User: The target is an AP2/ERF domain-containing protein from a Verrucomicrobiales bacterium, possibly one domain of it, and the binder is a nanobody.
Target sequence: MAAKKKKVTKRPASMRGISRIDQEEKNNHGWFVRLMRDGERYNAFFADKKNGGKGKALALAKKAYAEMVREHERKVAKKKR
Starting nanobody, the first parent sequence: QVQLAETGGGLVQPGGARTLSCAASESIADALFMGWYRQAPGKPRELVAEINNDGIPMYGDSLKGRFTISRDNAANTVNLQMNNLAPEDTALYYCNAIYLESSKTKDYWGQGTQVTVSS

Here is the predicted structure of the unmutated complex.
Amino acid sequence: MAAKKKKVTKRPASMRGISRIDQEEKNNHGWFVRLMRDGERYNAFFADKKNGGKGKALALAKKAYAEMVREHERKVAKKKR
Amino acid sequence: QVQLAETGGGLVQPGGARTLSCAASESIADALFMGWYRQAPGKPRELVAEINNDGIPMYGDSLKGRFTISRDNAANTVNLQMNNLAPEDTALYYCNAIYLESSKTKDYWGQGTQVTVSS
Repeated sequence: MAAKKKKVTKRPASMRGISRIDQEEKNNHGWFVRLMRDGERYNAFFADKKNGGKGKALALAKKAYAEMVREHERKVAKKKR
Repeated sequence: QVQLAETGGGLVQPGGARTLSCAASESIADALFMGWYRQAPGKPRELVAEINNDGIPMYGDSLKGRFTISRDNAANTVNLQMNNLAPEDTALYYCNAIYLESSKTKDYWGQGTQVTVSS
């Protein structure tokens, strides 16, 4: 299977919850981060220009996703069973 | 300011089908996510289905397989096809869109359309 297409239907774990946004007409370029878990919604956006470029913005987006997961786990842990 | 309008609600017999539509006042191509939520009386609002800017859908845990979300670019709507409806699906169904404005995410919600499943 020597496929040349790099399109995959499943995101790598490092890109979970992260989408690339390039809206040319609005000059919006950056990374949209989303976690949806147990009915809770977490969203954030990291613009390239405001964060020192595409690569740095992605690094921040990855950290944000990880923090969203940790924050959610802390919320769940605080609820007694 | 984005306006969302839901249509397609009403009374449905158990086992029946219904398609909900959400029209947006701005291009749905610019939405980061669009989706459907529902709320039954006395219960929290819950995700039914959503679809991201790449057209990839995600469904609430108990709803996968019965419901299908899609974009209709010609109509500028996001649609929810609901099949094999049961009384547990009775709820007010809300359209949601997430747009990017000034580098910040903004949520928009419709007023909702009622789906009632009863004999």

Advisor: Everything here is computed, not measured: the structures are predictions, and each change in binding reflects how a structure prediction model rates that variant's interface.

User: Round one is D30S/I98Y/L100N/S103Y, with position 30 in CDR1 and the others in CDR3. In the computational model, does it tighten or loosen the complex with the target?

Advisor: It loosens the modelled complex, by a large margin, so the parent sequence stays. Binder residues are numbered straight along the chain. In the parent, D30 forms a salt bridge with the target's K26, though the target's E25, of like charge, is close by. I98 rests on the target's F32, L100 lies against N28 and F45, and S103 only grazes F45. With all four replacements, the model can't place the binder confidently, so there are no new contacts to read. One plausible reason is that L100N puts a polar side chain where a greasy one met F45, but the round can't separate the four.

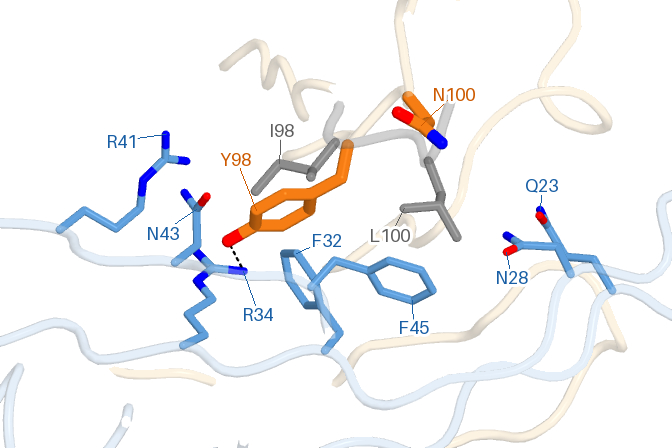
Close-up of I98Y and L100N, with the old side chains in gray, the new ones in orange, and target residues including N28, F32 and F45 in blue. Dashes in these pictures mark polar contacts in a single prediction; the text goes by what most predictions agree on, which may be fewer bonds.

User: Next is Y59R/T105P. Position 59 is in CDR2 and 105 in CDR3. Is it an upgrade?

Advisor: Yes, a predicted upgrade, and both replacements carry forward. T105 touches only the target's F32, while P105 reaches F32, N43, A44 and F45. Y59 has no lasting contact, and R59 does little more than brush M36. Elsewhere, the binder's Y37 loses its hydrogen bond to the target's R34. The larger change is at 105, where a nonpolar side chain probably suits the greasy surface of F32, A44 and F45 better than a polar one, though the two replacements weren't separated.

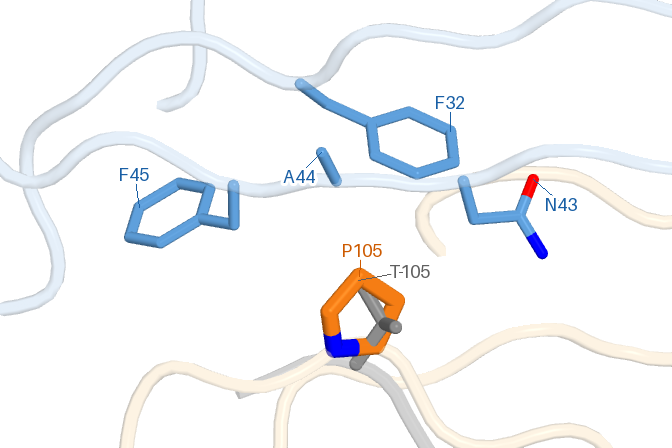
Close-up of T105P beside the target's F32, N43, A44 and F45.

User: Consider L32S/F33I/R59L/L100Y, which changes two CDR1 residues, the new R59 and CDR3's L100. Does it raise, lower or preserve binding to the target?

Advisor: It lowers predicted binding, and by a lot. None of the four is kept. In the parent sequence, L32 packs against the target's I21 and F32, F33 against F32 and R34, and L100 against N28 and F45. The variant has no reliable placement on the target, so what the new side chains do is unknown. L32S alone would swap a greasy side chain for a small polar one beside I21 and F32, which may be part of the trouble.

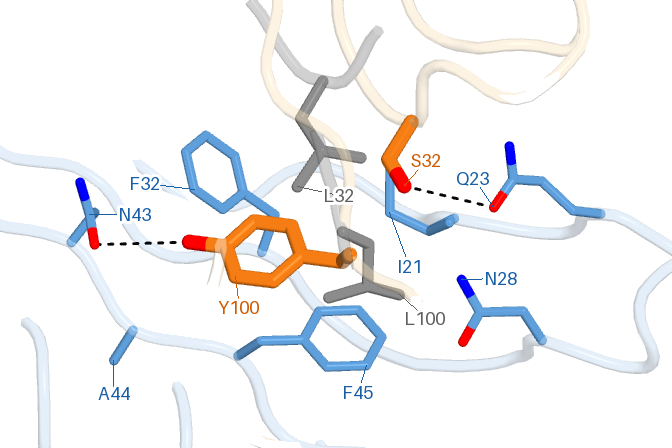
Close-up of L32S and L100Y, with the target's I21, N28, F32 and F45 among the residues drawn.

User: Now D30V/I98K, one replacement in CDR1 and one in CDR3. Does it reduce binding to the target?

Advisor: Yes, the model predicts a large reduction, and the parent sequence is unchanged. D30 has been pairing with the target's K26 through its charge, and its backbone hydrogen-bonds to Q23. Valine can't replace that charge. I98 has been resting on the target's F32, where lysine would bring a positive charge to a greasy ring. Either loss could matter, but the model again finds no dependable arrangement, so the share of each is open.

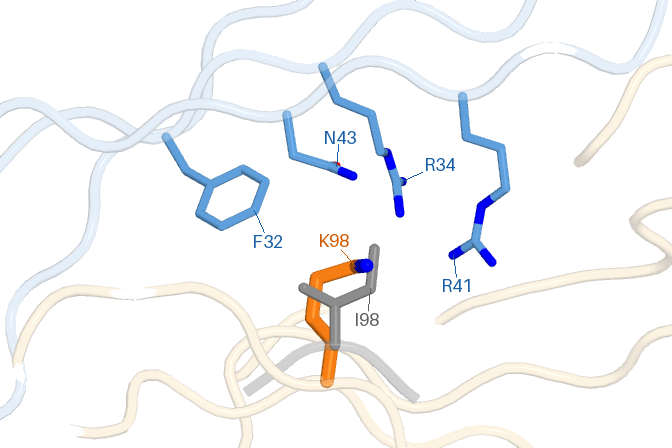
Close-up of I98K near the target's F32, R34, R41 and N43.

User: What's the verdict on D54N/L100Y, which pairs a CDR2 replacement with one in CDR3?

Advisor: Unfavourable, with much weaker predicted binding, so neither is adopted. This time the contacts can be read. D54 has no stable contact with the target, and N54 comes only marginally near its D22. Y100 still packs against the target's N28 and F45, just as L100 did. The losses are elsewhere: D30's salt bridge with K26, F33's contact with R34 and L47's contact with M36. Perhaps the bulkier tyrosine fits less well and disturbs its surroundings, but the contacts don't prove it.

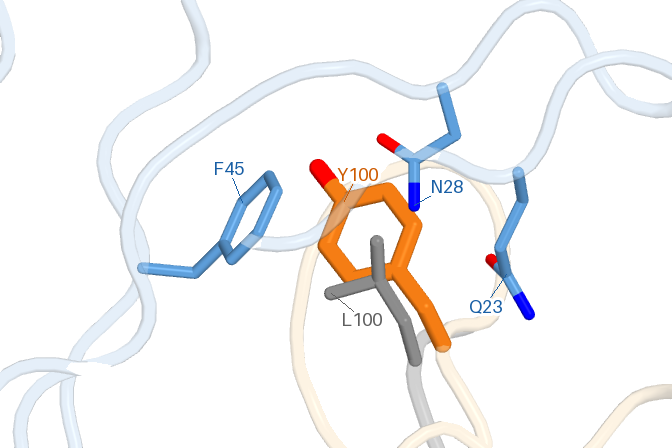
Close-up of L100Y with the target's Q23, N28 and F45.

User: Does L32A/F33P/D54S/P105R compromise recognition of the target? It covers two positions in CDR1, one in CDR2 and the recently introduced P105 in CDR3.

Advisor: Yes, predicted recognition is badly compromised, and P105 stays in the parent sequence. P105 covers the target's F32, N43, A44 and F45, while L32 and F33 both lean on F32. No trustworthy position emerges for the variant. Arginine at 105 would put a long, charged side chain against a mostly greasy patch, a likely handicap, but L32A and F33P also alter contact residues, so the blame can't be assigned.

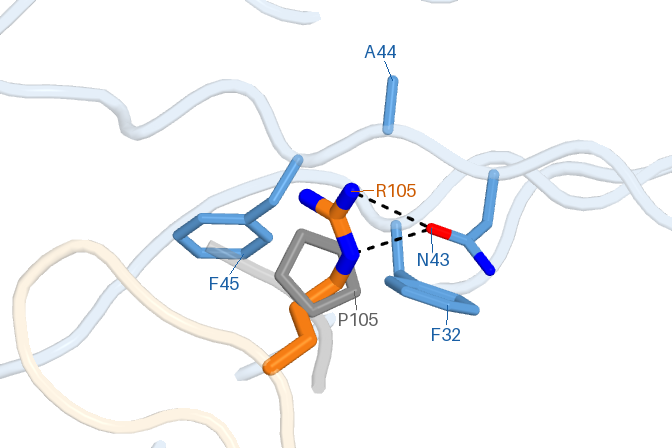
Close-up of P105R with the target's F32, N43, A44 and F45.

User: Then N52D/P105A, in CDR2 and CDR3. Does it tighten or loosen the modelled complex?

Advisor: It loosens it, though less drastically than the round before, and the parent sequence holds. Position 52 has no lasting contact with the target either before or after. At 105, alanine keeps the contact with the target's F32 but gives up N43, A44 and F45. The simplest inference is that alanine is too small to cover the patch that proline covers, although N52D came along with it.

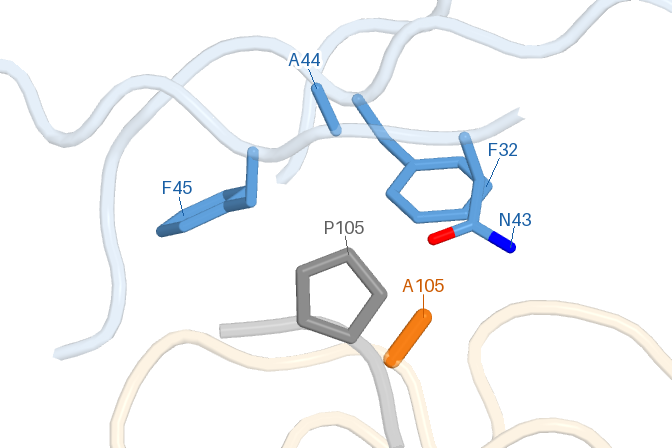
Close-up of P105A with the target's F32, N43, A44 and F45.

User: Is D54T/D107R an upgrade? That's CDR2 again, plus an acidic residue near the end of CDR3.

Advisor: No, a steep predicted downgrade, and D107 is retained. D107 forms a salt bridge with the target's R41. R107 still lies against R41, but now positive faces positive, with the target's R34 close by as well. N96, also in the binder's CDR3, loses its hydrogen bond to R41. Repulsion between like charges is the natural explanation. D54T looks like a bystander, as neither side chain there makes a stable contact, but it wasn't tested apart.

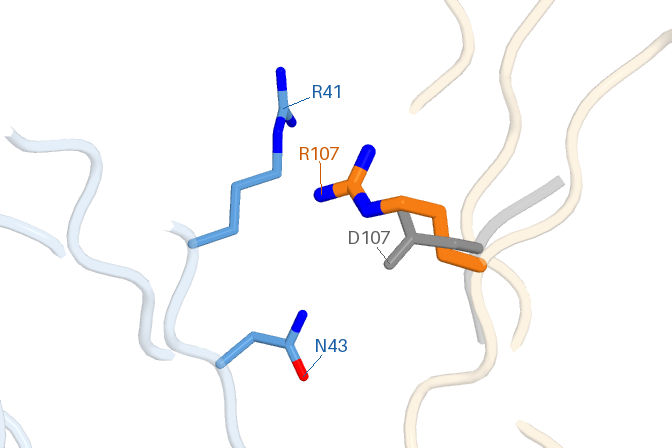
Close-up of D107R with the target's R41 and N43.

User: Consider N53T/P105A, which brings alanine back at 105 with a different CDR2 partner. Does it raise, lower or preserve binding?

Advisor: It lowers predicted binding, and the parent sequence keeps both N53 and P105. A105 again holds on to the target's F32 while losing N43, A44 and F45. At 53, asparagine skims the target's R20 and I21, and threonine skims Q23 instead, so little is at stake there. Alanine has now appeared in two weaker rounds with different partners and the same lost contacts, which strengthens the case that it is too small, without isolating it.

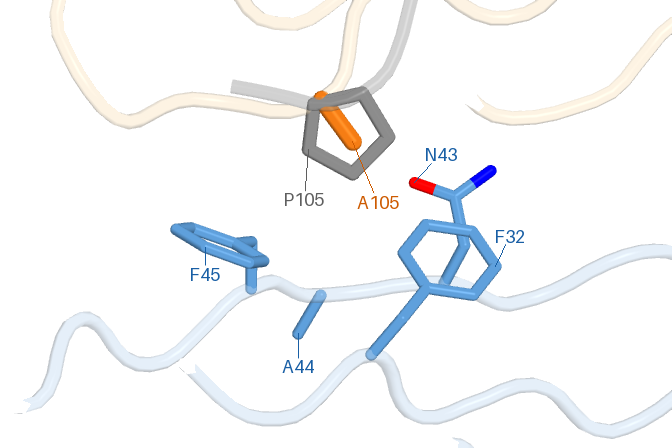
Close-up of P105A, here tested alongside N53T, with the target's F32, N43, A44 and F45.

User: Does F33Y/N53S/L100I/P105V reduce binding to the target? It touches all three CDRs.

Advisor: No, predicted binding increases, and all four replacements join the parent sequence. Y33 keeps F33's contacts with the target's F32 and R34. V105 covers the same four residues as P105. I100 still packs against N28 and F45, and its backbone now hydrogen-bonds to K26 and N28. S53 loses the slight contact N53 had. Elsewhere, S103 gains contact with the target's K50, while D30 loses its salt bridge with K26 and L47 its contact with M36. The greasy contacts at 100 and 105 survive because the new side chains are similar in character, but which replacement brings the gain is unresolved.

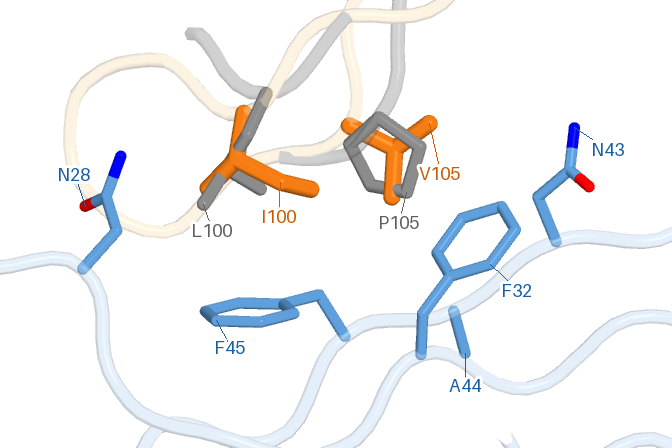
Close-up of L100I and P105V with the target's N28, F32, N43, A44 and F45.

User: What's the verdict on Y99F/D107G, both in CDR3?

Advisor: Unfavourable, with weaker predicted binding, so Y99 and D107 remain. G107 has no side chain to pair with the target's R41, and the salt bridge disappears. Y99 had only a fleeting contact with the target's K26, and F99 has none. I98 also lets go of F32, and I100's backbone loses its hydrogen bond to K26. The missing negative charge opposite R41 is the likeliest cause, though Y99F can't be excluded.

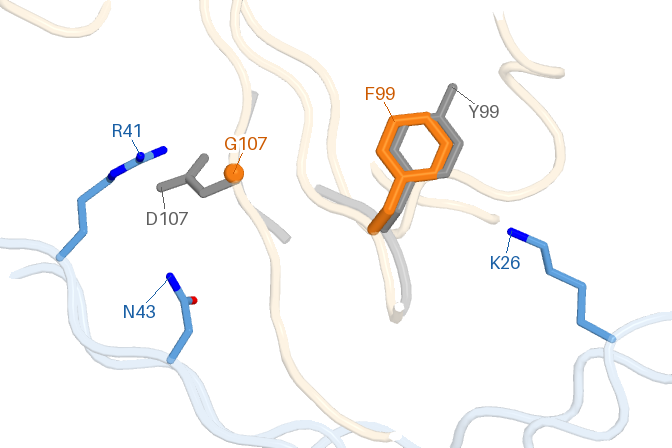
Close-up of Y99F and D107G with the target's K26, R41 and N43.

User: Does D30K/E101D/S102Y/D107H compromise recognition? One replacement is in CDR1 and three are in CDR3.

Advisor: Yes, the model predicts a severe loss of recognition, and the parent sequence is kept. K30 actually gains a salt bridge with the target's E25 and still packs against K26, with its backbone bonded to Q23. At 107, histidine hydrogen-bonds to the target's R41 where aspartate had a salt bridge. E101 and S102 lose only faint contacts with K26 and K50, and V105 no longer touches N43. Giving up the full negative charge opposite R41 may weigh most, but the four changes are tangled together. One new salt bridge clearly doesn't guarantee a better complex.

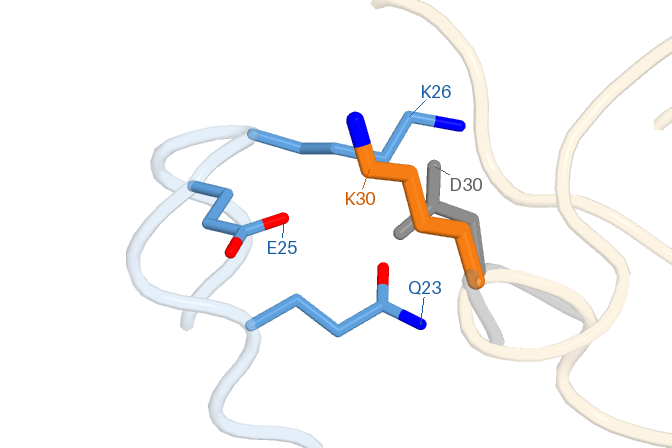
Close-up of D30K with the target's Q23, E25 and K26.

User: Now D30Y/L32V, both in CDR1. Does it tighten or loosen the modelled complex?

Advisor: It tightens it, and the parent sequence takes on both replacements. Y30 keeps the backbone hydrogen bond to the target's Q23, packs against Q23, E25 and K26, and adds a hydrogen bond to E25. V32 holds the same contacts with I21 and F32 that L32 had. I100 gains contact with F32 but loses its backbone bond to K26. A plausible reason is that tyrosine, large and able to hydrogen-bond, uses this mixed-charge spot more fully than aspartate, which carries the same charge as E25. The share due to L32V is unknown.

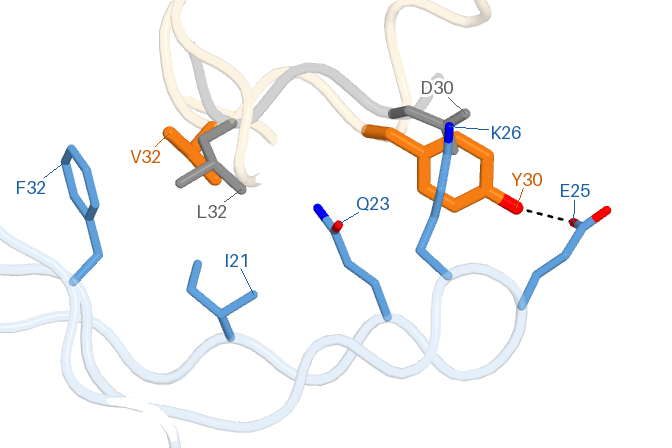
Close-up of D30Y and L32V with the target's I21, Q23, E25, K26 and F32.

User: Is V32I/I100F an upgrade? It makes one greasy side chain in CDR1 larger and swaps another in CDR3 for an aromatic ring.

Advisor: No, a marked predicted downgrade, so V32 and I100 stay. I32 touches the target's I21 and F32 just as V32 did. F100 keeps N28 and F45 but loses F32 and the backbone hydrogen bond to N28. The whole binder also settles differently: Y33 and Y37 gain hydrogen bonds to the target's R34, while Y30 leaves Q23, Y37 stops packing on R41, and V105 leaves F32. The bulk of phenylalanine at 100 may force that shift, as tyrosine there also came with a poor result, but V32I is not cleared.

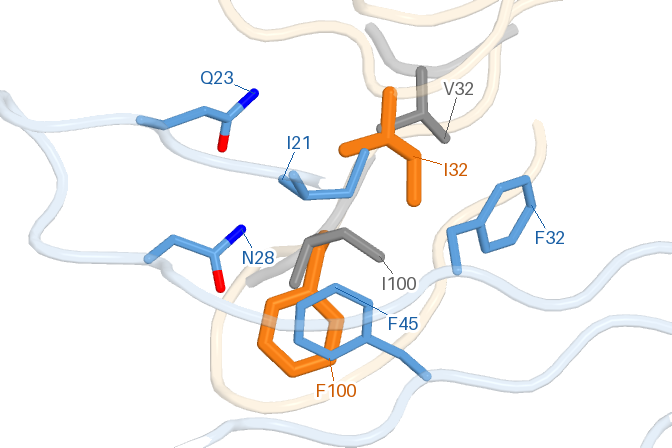
Close-up of V32I and I100F with the target's I21, Q23, N28, F32 and F45.

User: Consider Y33Q/S103R, in CDR1 and CDR3. Does it raise, lower or preserve binding?

Advisor: It preserves it, with predicted binding about the same, and the parent sequence doesn't change. Q33 keeps the target's R34 but loses F32. R103 gives up F45 and K50 for A47. Y37 gains a hydrogen bond to R34 and L47 regains M36, while I100 and V105 both lose contact with F32. Gains and losses seem to offset each other, so an aromatic ring at 33 doesn't look strictly necessary.

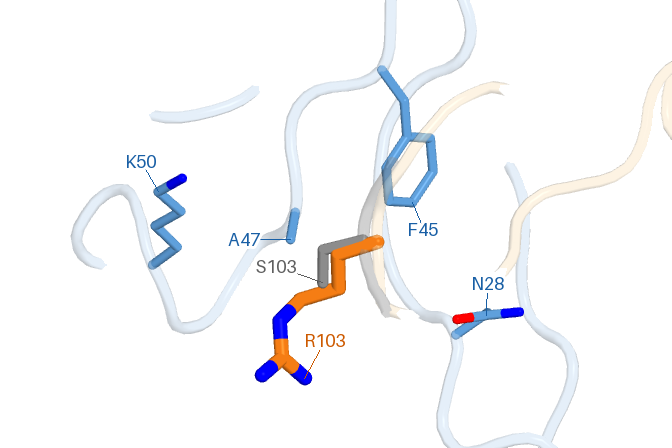
Close-up of S103R with the target's N28, F45, A47 and K50.

User: Does V32E/Y33R/R59K/S103V reduce binding to the target? It changes two CDR1 residues, one in CDR2 and one in CDR3.

Advisor: Yes, predicted binding falls sharply, and none of the four is taken up. E32 keeps the target's I21 and hydrogen-bonds to Q23 but loses F32. R33 hydrogen-bonds to S19, yet it sits near the target's R34, which has the same charge. K59 loses M36, and V103 keeps K50 but not F45. I100 gains I21 and a backbone bond to Q23, and P44 gains D38, while Y30 loses its contacts with Q23 and Y37 stops packing on R41. Placing charge at 32, where a greasy side chain met F32, is a reasonable suspect among several.

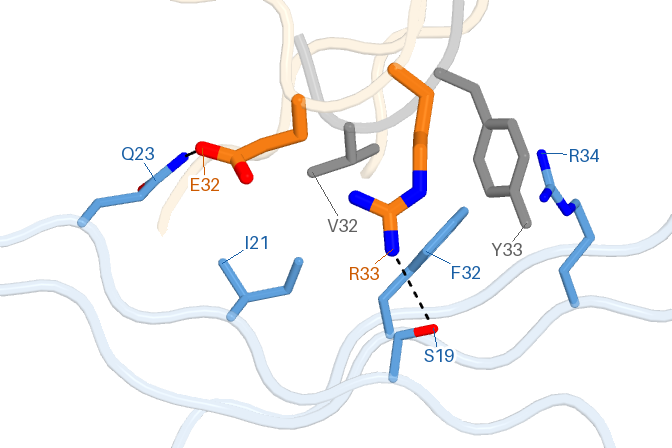
Close-up of V32E and Y33R with the target's S19, I21, Q23, F32 and R34.

User: Which sequence stands as the overall best, and what does this target want from a binder?

Advisor: The best is the parent sequence set by D30Y/L32V, predicted to bind far better than the starting nanobody. It differs from the start by D30Y, L32V, F33Y, N53S, Y59R, L100I and T105V.
Best design: QVQLAETGGGLVQPGGARTLSCAASESIAYAVYMGWYRQAPGKPRELVAEINSDGIPMRGDSLKGRFTISRDNAANTVNLQMNNLAPEDTALYYCNAIYIESSKVKDYWGQGTQVTVSS

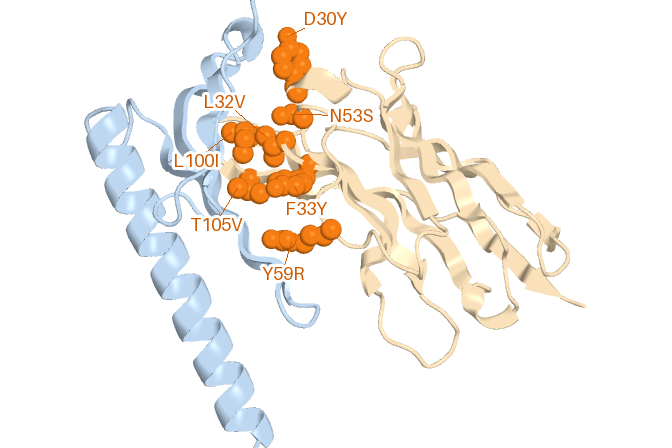
The whole complex, with the target in pale blue, the binder in pale orange, and the side chains that differ from the start shown as orange spheres.

The predictions favor matching two kinds of surface on the target. The first is greasy, made up of I21, F32, A44 and F45. Binder positions 32, 98, 100 and 105 cover it, and they favor nonpolar side chains of moderate size: V32, I98, I100 and V105. Polar or charged replacements at these positions appear only in rounds that do much worse. Size matters too, since alanine at 105 and aromatic rings at 100 also come with losses, though always with other changes alongside.

The second surface is positively charged. D107 pairs with the target's R41 and E50 with R34, while N96 and Y37 hydrogen-bond to R41. Arginine, glycine and histidine at 107 all accompany weaker predictions, so keeping the aspartate is the safer course. E50, N96 and Y37 were never varied, so their importance is inferred from contacts alone.

At the edge, position 30 favors tyrosine, which reaches Q23, E25 and K26. Position 33 is more tolerant: tyrosine serves well and glutamine appears in a round that holds level, but arginine, near the target's R34, is a risk. R59 adds a contact with M36, and S103 touches F45 and K50. Both are supporting contacts whose own worth remains untested.

What to avoid, then, is charge against the greasy patch, positive charge facing R34 or R41, and bulky rings at 100. Nor should a single added contact be trusted by itself, because several variants gain one and are still predicted to bind worse.